Mutating an antibody Fv against a DUF2470 domain protein

An arginine on one of the target's helices marks this site, meeting both aromatic rings and a glutamate on the starting antibody. Nearby lie a hydrophobic patch and a strand whose backbone is open to hydrogen bonding. The target is a DUF2470 domain-containing protein from Actinomycetes. All structures and binding effects here are computed rather than measured, and may be mistaken.

Target: MNDDHADDALLICRVLGGQPDAQRAVTHGLDSEAMHFTAWTGATSVEVSVPFDEPVHERPQLRLAVVRLHDRACDAAGLPRRAH

Starting Fv: VH: QVQLVQSGAEVKKPGASVKVSCKASGYSFKVFFLHWVRQAPGQGLEWMGTIFPFNGKTNYAQKFQGRVSMTRDTSTSTVYMELSSLRYEDTAVYYCAREKIGSDPSSGEYFVAGLGYWGQGTLVTVSS VL: QSVLTQPASVSGSPGQSITISCTGTSSDVDLLDDVSWYQQHPGKAPKLMIYEVSNRPSGVSSRFSGSKSGNTASLTISGLQAEDEADYYCFSRASTGIFVFGGGTKLTVL

The two are predicted to dock like this:
Amino acid sequence: MNDDHADDALLICRVLGGQPDAQRAVTHGLDSEAMHFTAWTGATSVEVSVPFDEPVHERPQLRLAVVRLHDRACDAAGLPRRAH
Amino acid sequence: QVQLVQSGAEVKKPGASVKVSCKASGYSFKVFFLHWVRQAPGQGLEWMGTIFPFNGKTNYAQKFQGRVSMTRDTSTSTVYMELSSLRYEDTAVYYCAREKIGSDPSSGEYFVAGLGYWGQGTLVTVSS
Amino acid sequence: QSVLTQPASVSGSPGQSITISCTGTSSDVDLLDDVSWYQQHPGKAPKLMIYEVSNRPSGVSSRFSGSKSGNTASLTISGLQAEDEADYYCFSRASTGIFVFGGGTKLTVL
């Protein structure tokens, strides 16, 4: 539906998460150190963890860390960063 | 708007090679898979392979392993499909197509939603 | 023989409903969770009609619907119209990074 979803969970898994053949992805968690995804390349899933640039110490910093991770995926792919 | 514009028709002799181009516009070229699909006269659609322009990674149907090469030029937003050692049965219309990405707001999932965008096709005729 | 099996042809009269089947024969194809359907009129590029079994892209008539049961996906066209006369293909992942089309079904509207 929306072609601007290129910096989404699927993008992150493909360009940062070592799963270039992923066909579906969902974010299922995050912690002070990483975002965690489930990705599918076929019938089986794989757990994908993409570390933040630096550990997150406070909950408000978590949202910013997610934004920075999406920006890394955009930068790696040569895309403009999304406004947040 | 997404556009895929392919190079013009080709006539080749058996044993030659052909290189078909697919110029993309209207979207972020590097982050969507492009597929190549061919169709011989009166026949069905045949999947040939994919390329992910971000890193150039390719996957080819086993039938074409060793004869097909898919490459990209990110500076011109163009993907190429080269088929070598041409045979009469390689006479076909060759299409490039881009994956469509969908999302489900309720689950937060992102997924491939089929081949949503197609080039106009390139006729390659192999004849002596 | 294709990994995805479709009948070679189907026919129906205007106003009827028809169903085109697509049956998988490998473990990844047997899931058919990613199956998509394409309509192709003569001389034209294929058009995406259904994705992920049952979802319609915007601009596709609600007369087109998709479903699956076991290892068989189905495309159903209700209220059949003359312009529905075309070739129809299912498409699905065969293995990681590898895809396959069904053999195609010619729909004739009588």
């Amino acid at each position: 539906m929306n072609d601007d979803h290129a910096d989404d969970a699927l993008l992150i898994c493909r360009v940062l998460g070592g799963q270039p053949d992923a066909q579906r992805a969902v974010t299922h968690g995050l912690d002070s150190e990483a975002m965690h995804f489930t990705a599918w390349t076929g019938a089986t899933s794989v757990e994908v963890s993409v570390p933040f640039d630096e550990p997150v110490h406070e909950r408000p910093q978590l949202r910013l860390a997610v934004v920075r991770l999406h920006d890394r995926a955009c930068d790696a792919a040569g895309l403009p960063r999304r406004a947040h | 708007q997404v556009q895929l514009v392919q190079s013009g028709a080709e006539v080749k002799k058996p044993g030659a090679s052909v290189k078909v181009s697919c110029k993309a516009s209207g979207y972020s070229f590097k982050v969507f898979f492009l597929h190549w699909v061919r169709q011989a006269p009166g026949q069905g659609l045949e999947w040939m392979g994919t390329i992910f322009p971000f890193n150039g990674k390719t996957n080819y149907a086993q039938k074409f392993q060793g004869r097909v090469s898919m490459t990209r030029d990110t500076s011109t937003s163009t993907v190429y499909m080269e088929l070598s050692s041409l045979r009469y049965e390689d006479t076909a219309v060759y299409y490039c197509a881009r994956e469509k990405i969908g999302s489900d707001p309720s689950s937060g999932e992102y997924f491939v939603a089929g081949l949503g965008y197609w080039g106009q096709g390139t006729l390659v005729t192999v004849s002596s | 023989q294709s990994v995805l099996t479709q009948p070679a042809s189907v026919s129906g009269s205007p106003g009827q409903s028809i169903t085109i089947s697509c049956t998988g024969t490998s473990s990844d194809v047997d899931l058919l969770d990613d199956v998509s359907w394409y309509q192709q009129h003569p001389g034209k590029a294929p058009k995406l009609m259904i994705y992920e079994v049952s979802n319609r892209p915007s601009g596709v008539s609600s007369r087109f619907s998709g479903s699956k049961s076991g290892n068989t996906a189905s495309l159903t066209i209700s209220g059949l119209q003359a312009e529905d006369e075309a070739d129809y293909y299912c498409f699905s992942r065969a293995s990681t990074g590898i895809f396959v089309f069904g053999g195609g079904t010619k729909l004739t509207v009588l």

Numbering is sequential along each chain. Antibody residues are labelled VH or VL, and unlabelled residues belong to the target.

That arginine, Arg14, forms a salt bridge with VH Glu99 and lies against VH Phe33 and VH Phe52. CDR-H3 follows the strand, bonding backbone to backbone with Gln23 and Ala25, while VH Val31 and VH Phe54 cover the patch of Leu11, Val15, Ala76, Ala77 and Leu79. Each round mutates the working design, the best so far, and is compared with it.

Round 1 makes VH Val31Tyr and VH Lys100Leu, which are predicted to destabilize the complex severely. The valine sits against Leu11, Ala77 and Leu79, while the lysine only grazes Met1. The variant cannot be placed reliably, so its contacts are unknown. Tyrosine may be too bulky for the patch, but either mutation could be responsible, and both are dropped.

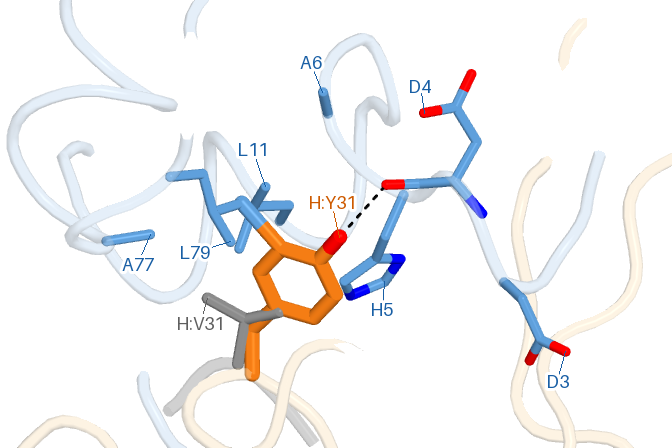
VH Val31Tyr, with the old side chain gray, the new one orange, and target residues including Leu11, Ala77 and Leu79 blue. Each close-up shows one of several predicted models, with close polar atoms joined by dashes; the description keeps to bonds found in a majority of the models.

In round 2, VH Phe52Ser with VH Ser103Tyr is predicted to destabilize the complex greatly. Again no trustworthy pose emerges. Serine removes the CDR-H2 ring that lies against Arg14, and tyrosine adds bulk at a CDR-H3 position that had no lasting contact. Aromatic faces suit arginine's flat, charged group, so the lost ring is a plausible cause. The starting design stays.

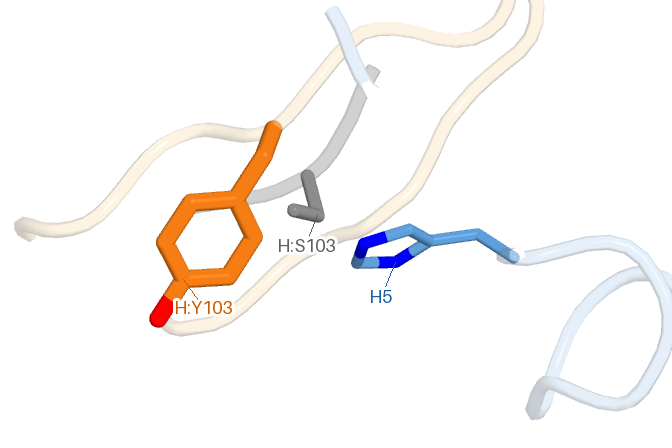
VH Ser103Tyr near His5, with the variant laid onto the earlier design's pose.

Round 3 pairs VH Phe32Tyr with VH Ser107Lys and is predicted to stabilize the complex. The CDR-H1 ring gives up its contact with Ala6, while the lysine brushes Thr27 as well as the Val26 that serine reached. Next door, VH Gly108 gains a backbone hydrogen bond to Thr27. This longer pairing with the strand may explain the gain, and both mutations enter the working design.

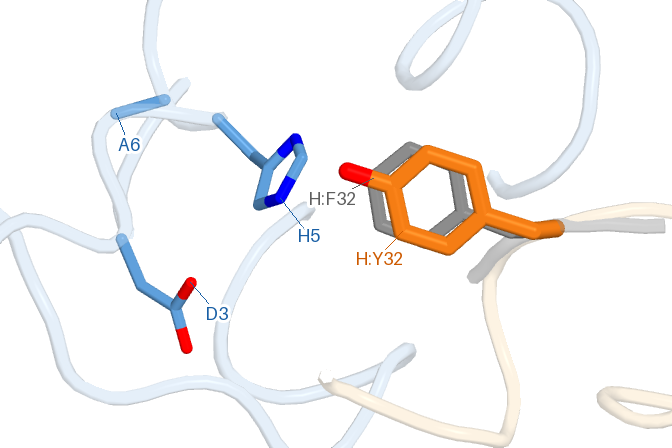
VH Phe32Tyr with Asp3, His5 and Ala6.

VH Val31Ile and VH Lys100Met, in round 4, are predicted to stabilize the complex. Isoleucine keeps Leu11, Ala77 and Leu79 and, one carbon larger, also reaches His5, probably filling the patch more fully. Neither side chain at VH position 100 holds a target contact, though an indirect contribution remains possible. Both are carried forward.

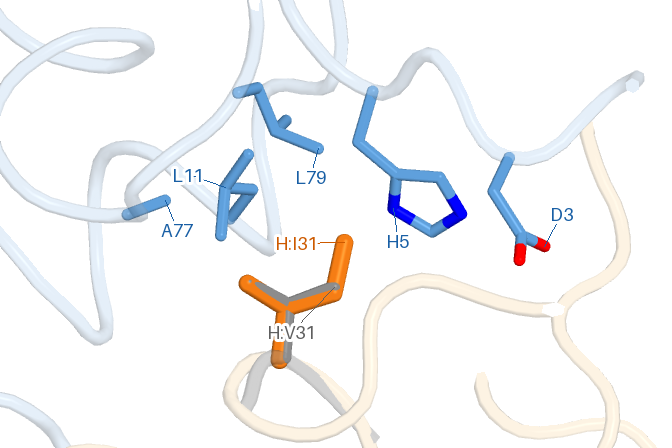
VH Val31Ile among His5, Leu11, Ala77 and Leu79.

Round 5 tries VH Lys30Leu and VH Ile101Leu, and the prediction is a less stable complex. VH Leu30 settles against Ala77, which the lysine only skimmed, and VH position 101 trades His5 for Leu10. These reasonable-looking contacts do not explain the loss. Neither mutation is kept.

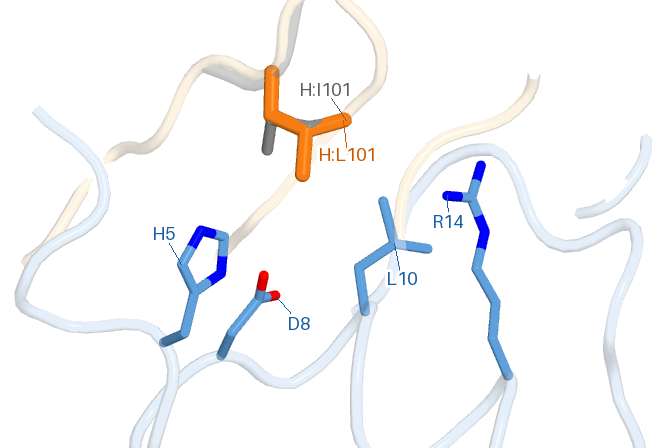
VH Ile101Leu with His5, Asp8, Leu10 and Arg14.

Round 6 combines VH Phe33Thr, VL Asp33Ala and VL Arg93Pro, a set predicted to stabilize the complex. Threonine gives up the ring's packing against Arg14 and Pro20, retaining a faint touch on the arginine. Proline loses the old side chain's contacts with Thr41 and Gly42, and VL position 33 has no regular partner before or after. In exchange, VH Phe52 now reaches Pro20 and VL Thr96 hydrogen-bonds to Thr41. Smaller side chains may let these neighbours seat better, although no single mutation can be credited. All three join the working design.

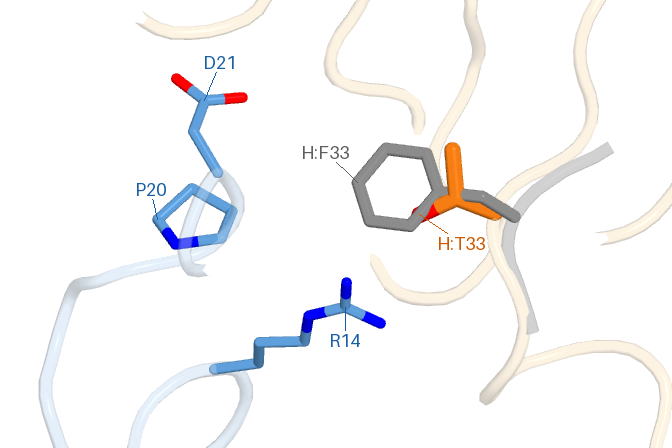
VH Phe33Thr beside Arg14, Pro20 and Asp21.

With VH Lys30Leu and VL Asn55Glu, round 7 leaves predicted stability about unchanged. The lysine grazes Ala76 and Ala77, the leucine only Ala77, and the CDR-L2 position engages the target in neither form. The working design stands.

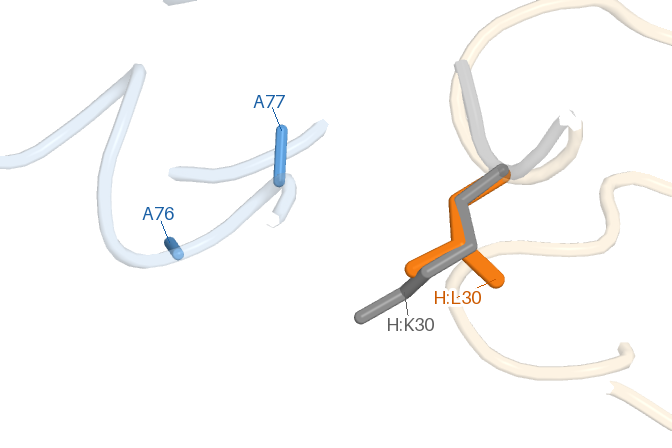
VH Lys30Leu near Ala76 and Ala77.

Round 8 puts VH Lys30Leu with VL Val35Ala, and is predicted neither to stabilize nor to destabilize the complex. Leucine again just brushes Ala77, and the CDR-L1 position makes no persistent contact either way. A hydrophobic residue on this rim seems to add little, and neither mutation is adopted.

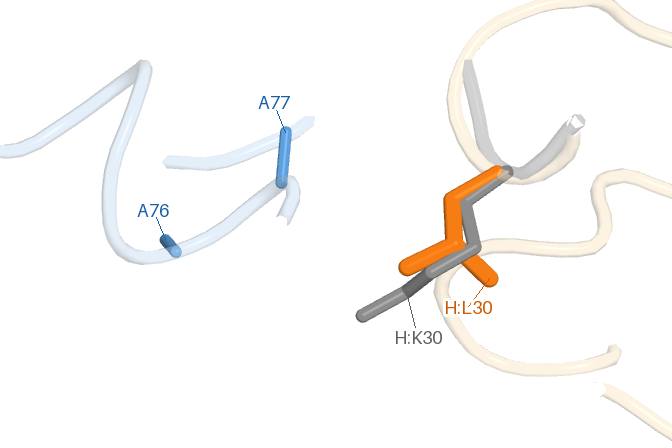
Ala76 and Ala77 alongside VH Lys30Leu.

In round 9, VH Lys30Tyr and VH Phe54Tyr are predicted to destabilize the complex. VH Tyr30 rests more fully on Ala77 than lysine did, and VH Tyr54 keeps the phenylalanine's partners, Val15, Ala76 and Ala77. The contacts give no clear cause, though a hydroxyl could be costly on this nonpolar surface, or two rings could crowd it. Both are discarded.

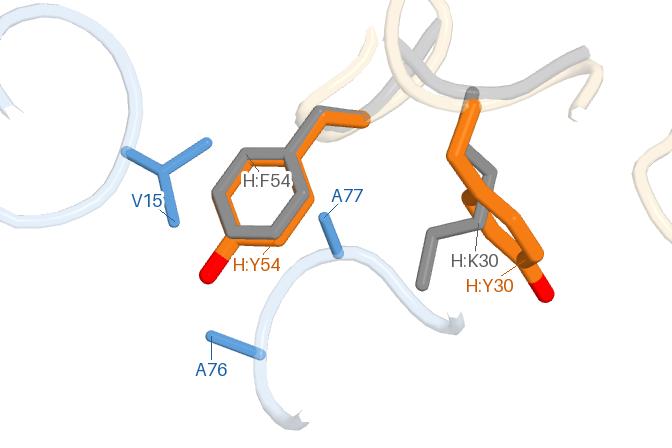
VH Phe54Tyr and VH Lys30Tyr with Val15, Ala76 and Ala77.

Round 10 brings VH Ile101Leu together with VL Asn55Glu, with little predicted effect on the complex. Leucine keeps a glancing contact with Leu10 and adds another with Asp3, while the VL position stays unengaged. Such light touches probably count for little, and the working design is retained.

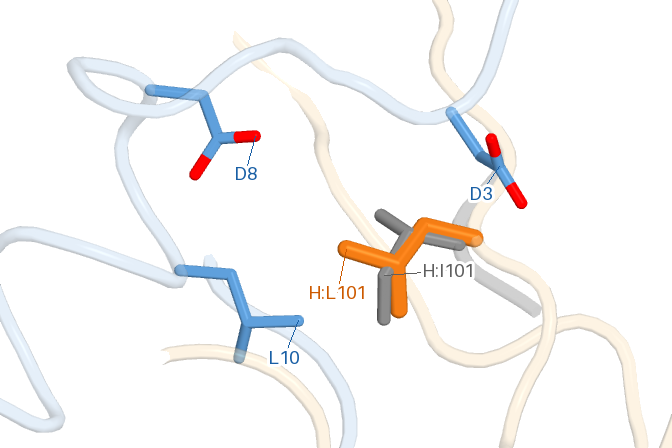
VH Ile101Leu near Asp3, Asp8 and Leu10.

For VH Tyr32His and VH Tyr110Val in round 11, the complex is predicted to be about as stable as before. In the current model VH Tyr32 hydrogen-bonds to His5, whereas histidine merely grazes Asp3. VH Val110 loses Asp8 but keeps Asp7, Ala9, Leu10 and the backbone bond to Ala25, suggesting that the ring there is dispensable. Neither is taken up.

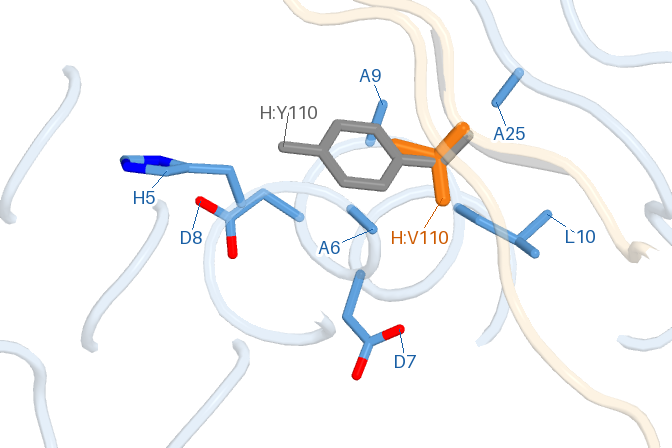
VH Tyr110Val with Asp7, Asp8, Ala9, Leu10 and Ala25.

Round 12 makes VH Ile31Val, VH Phe54Leu and VH Gly108Asn, together predicted to destabilize the complex. Valine loses His5 and leucine loses Ala76, while asparagine preserves the backbone bond to Thr27 and adds packing there. Thinner coverage of the hydrophobic patch is a likely cost, though replacing the glycine may also matter. The set is dropped.

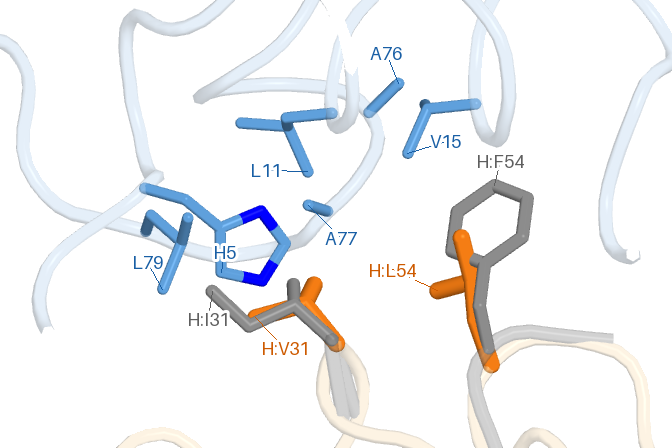
VH Ile31Val and VH Phe54Leu with His5, Leu11, Val15, Ala76, Ala77 and Leu79.

VH Gly108Thr and VH Phe111Asn follow in round 13 and are predicted to destabilize the complex sharply. The backbone bond to Thr27 survives, and asparagine still lies against Arg24, even adding a hydrogen bond, so the contacts alone do not explain the drop. Perhaps a small amide cannot replace a broad ring against arginine, or branched threonine strains a loop shaped around glycine. Neither is kept.

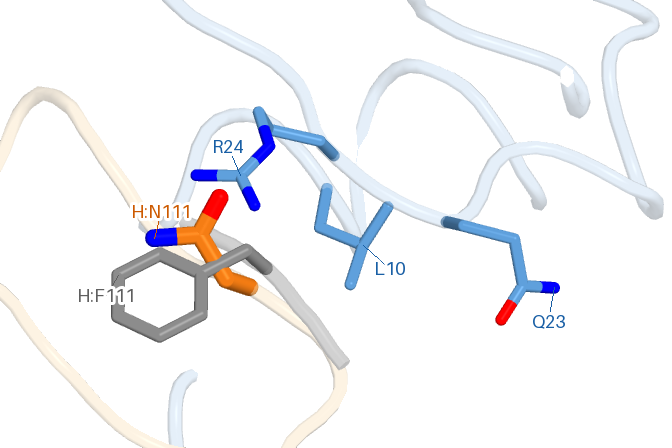
VH Phe111Asn with Leu10, Gln23 and Arg24.

Round 14, VH Tyr27Glu with VL Ser95Pro, is predicted to be roughly neutral. VH position 27 has no sustained contact in either form. In CDR-L3, proline loses serine's light touch on Thr41, and VL Thr96 lets go of Asp21 and Thr41, hydrogen bond included, while VL Pro93 picks up Gly42. This edge of the interface appears adaptable. The working design is unchanged.

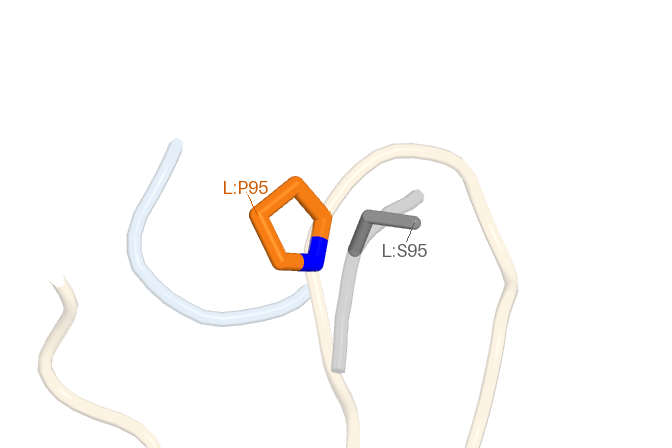
VL Ser95Pro, with no target residue close enough to be drawn.

Round 15 applies VH Thr33Phe, VH Lys107Ser and VH Gly108Asn, which are predicted to destabilize the complex. Phenylalanine regains its packing on Arg14 and Pro20, but serine no longer reaches Thr27. The backbone bond from VH position 108 to Thr27 also disappears, leaving asparagine skimming the strand. That loss may be the cost, although asparagine kept the bond in round 12 and so does not always break it. All three are set aside.

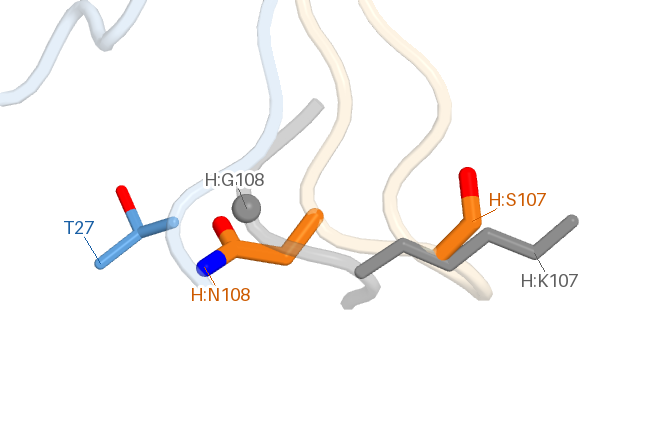
VH Gly108Asn and VH Lys107Ser beside Thr27.

In round 16, VH Ile101Leu, VH Gly102Glu and VL Pro57Ala make no appreciable difference to predicted stability. Leucine packs against Asp7 and Leu10, where isoleucine only grazed Leu10. Glutamate adds a faint contact with Asn2, and the VL position remains uninvolved. The extra contacts bring no net predicted gain, and none of the mutations is kept.

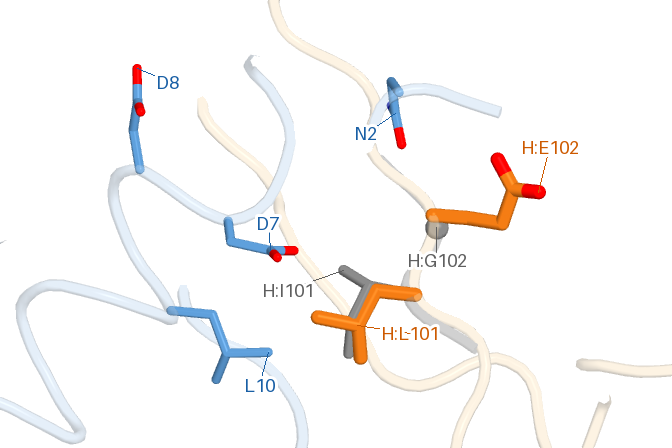
VH Ile101Leu and VH Gly102Glu with Asn2, Asp7, Asp8 and Leu10.

The best design overall comes from round 6 and is predicted to form a far more stable complex than the start, with a confidently modelled interface. It carries Val31Ile, Phe32Tyr, Phe33Thr, Lys100Met and Ser107Lys in VH, and Asp33Ala and Arg93Pro in VL.

Final Fv: VH: QVQLVQSGAEVKKPGASVKVSCKASGYSFKIYTLHWVRQAPGQGLEWMGTIFPFNGKTNYAQKFQGRVSMTRDTSTSTVYMELSSLRYEDTAVYYCAREMIGSDPSKGEYFVAGLGYWGQGTLVTVSS VL: QSVLTQPASVSGSPGQSITISCTGTSSDVDLLADVSWYQQHPGKAPKLMIYEVSNRPSGVSSRFSGSKSGNTASLTISGLQAEDEADYYCFSPASTGIFVFGGGTKLTVL

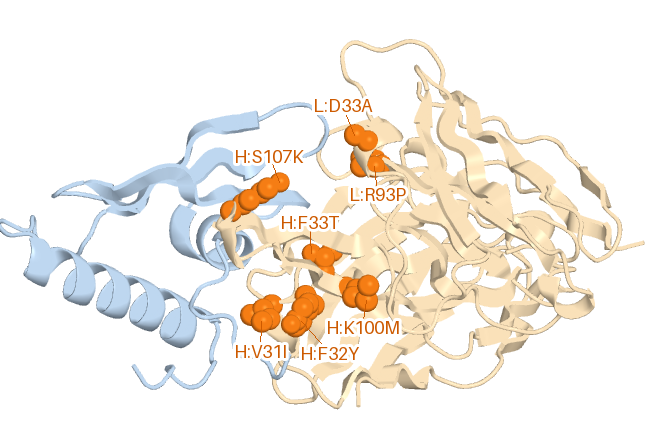
The whole final complex, target pale blue and antibody pale orange, with side chains that differ from the start as orange spheres.

For this target, the predictions favor a CDR-H3 that pairs with the strand, with VH Gly108, VH Tyr110 and VH Val112 bonded to the backbones of Thr27, Ala25 and Gln23. Each arginine is met by an acid and a ring: VH Glu99 and VH Phe52 for Arg14, VH Glu109 and VH Phe111 for Arg24. The hydrophobic patch is best served, among the residues tried, by VH Ile31 and VH Phe54. VH Lys57 and VH Asn59 give Asp21 polar partners, though like the two glutamates they were never varied. Smaller residues at VH 33, VL 33 and VL 93 are favored as a group.

The predictions argue against small polar replacements for the rings on the arginines, tyrosine at VH 31 or VH 54, shrinking those two residues, and replacing VH Gly108. Each of these warnings rests on mutations made in combination.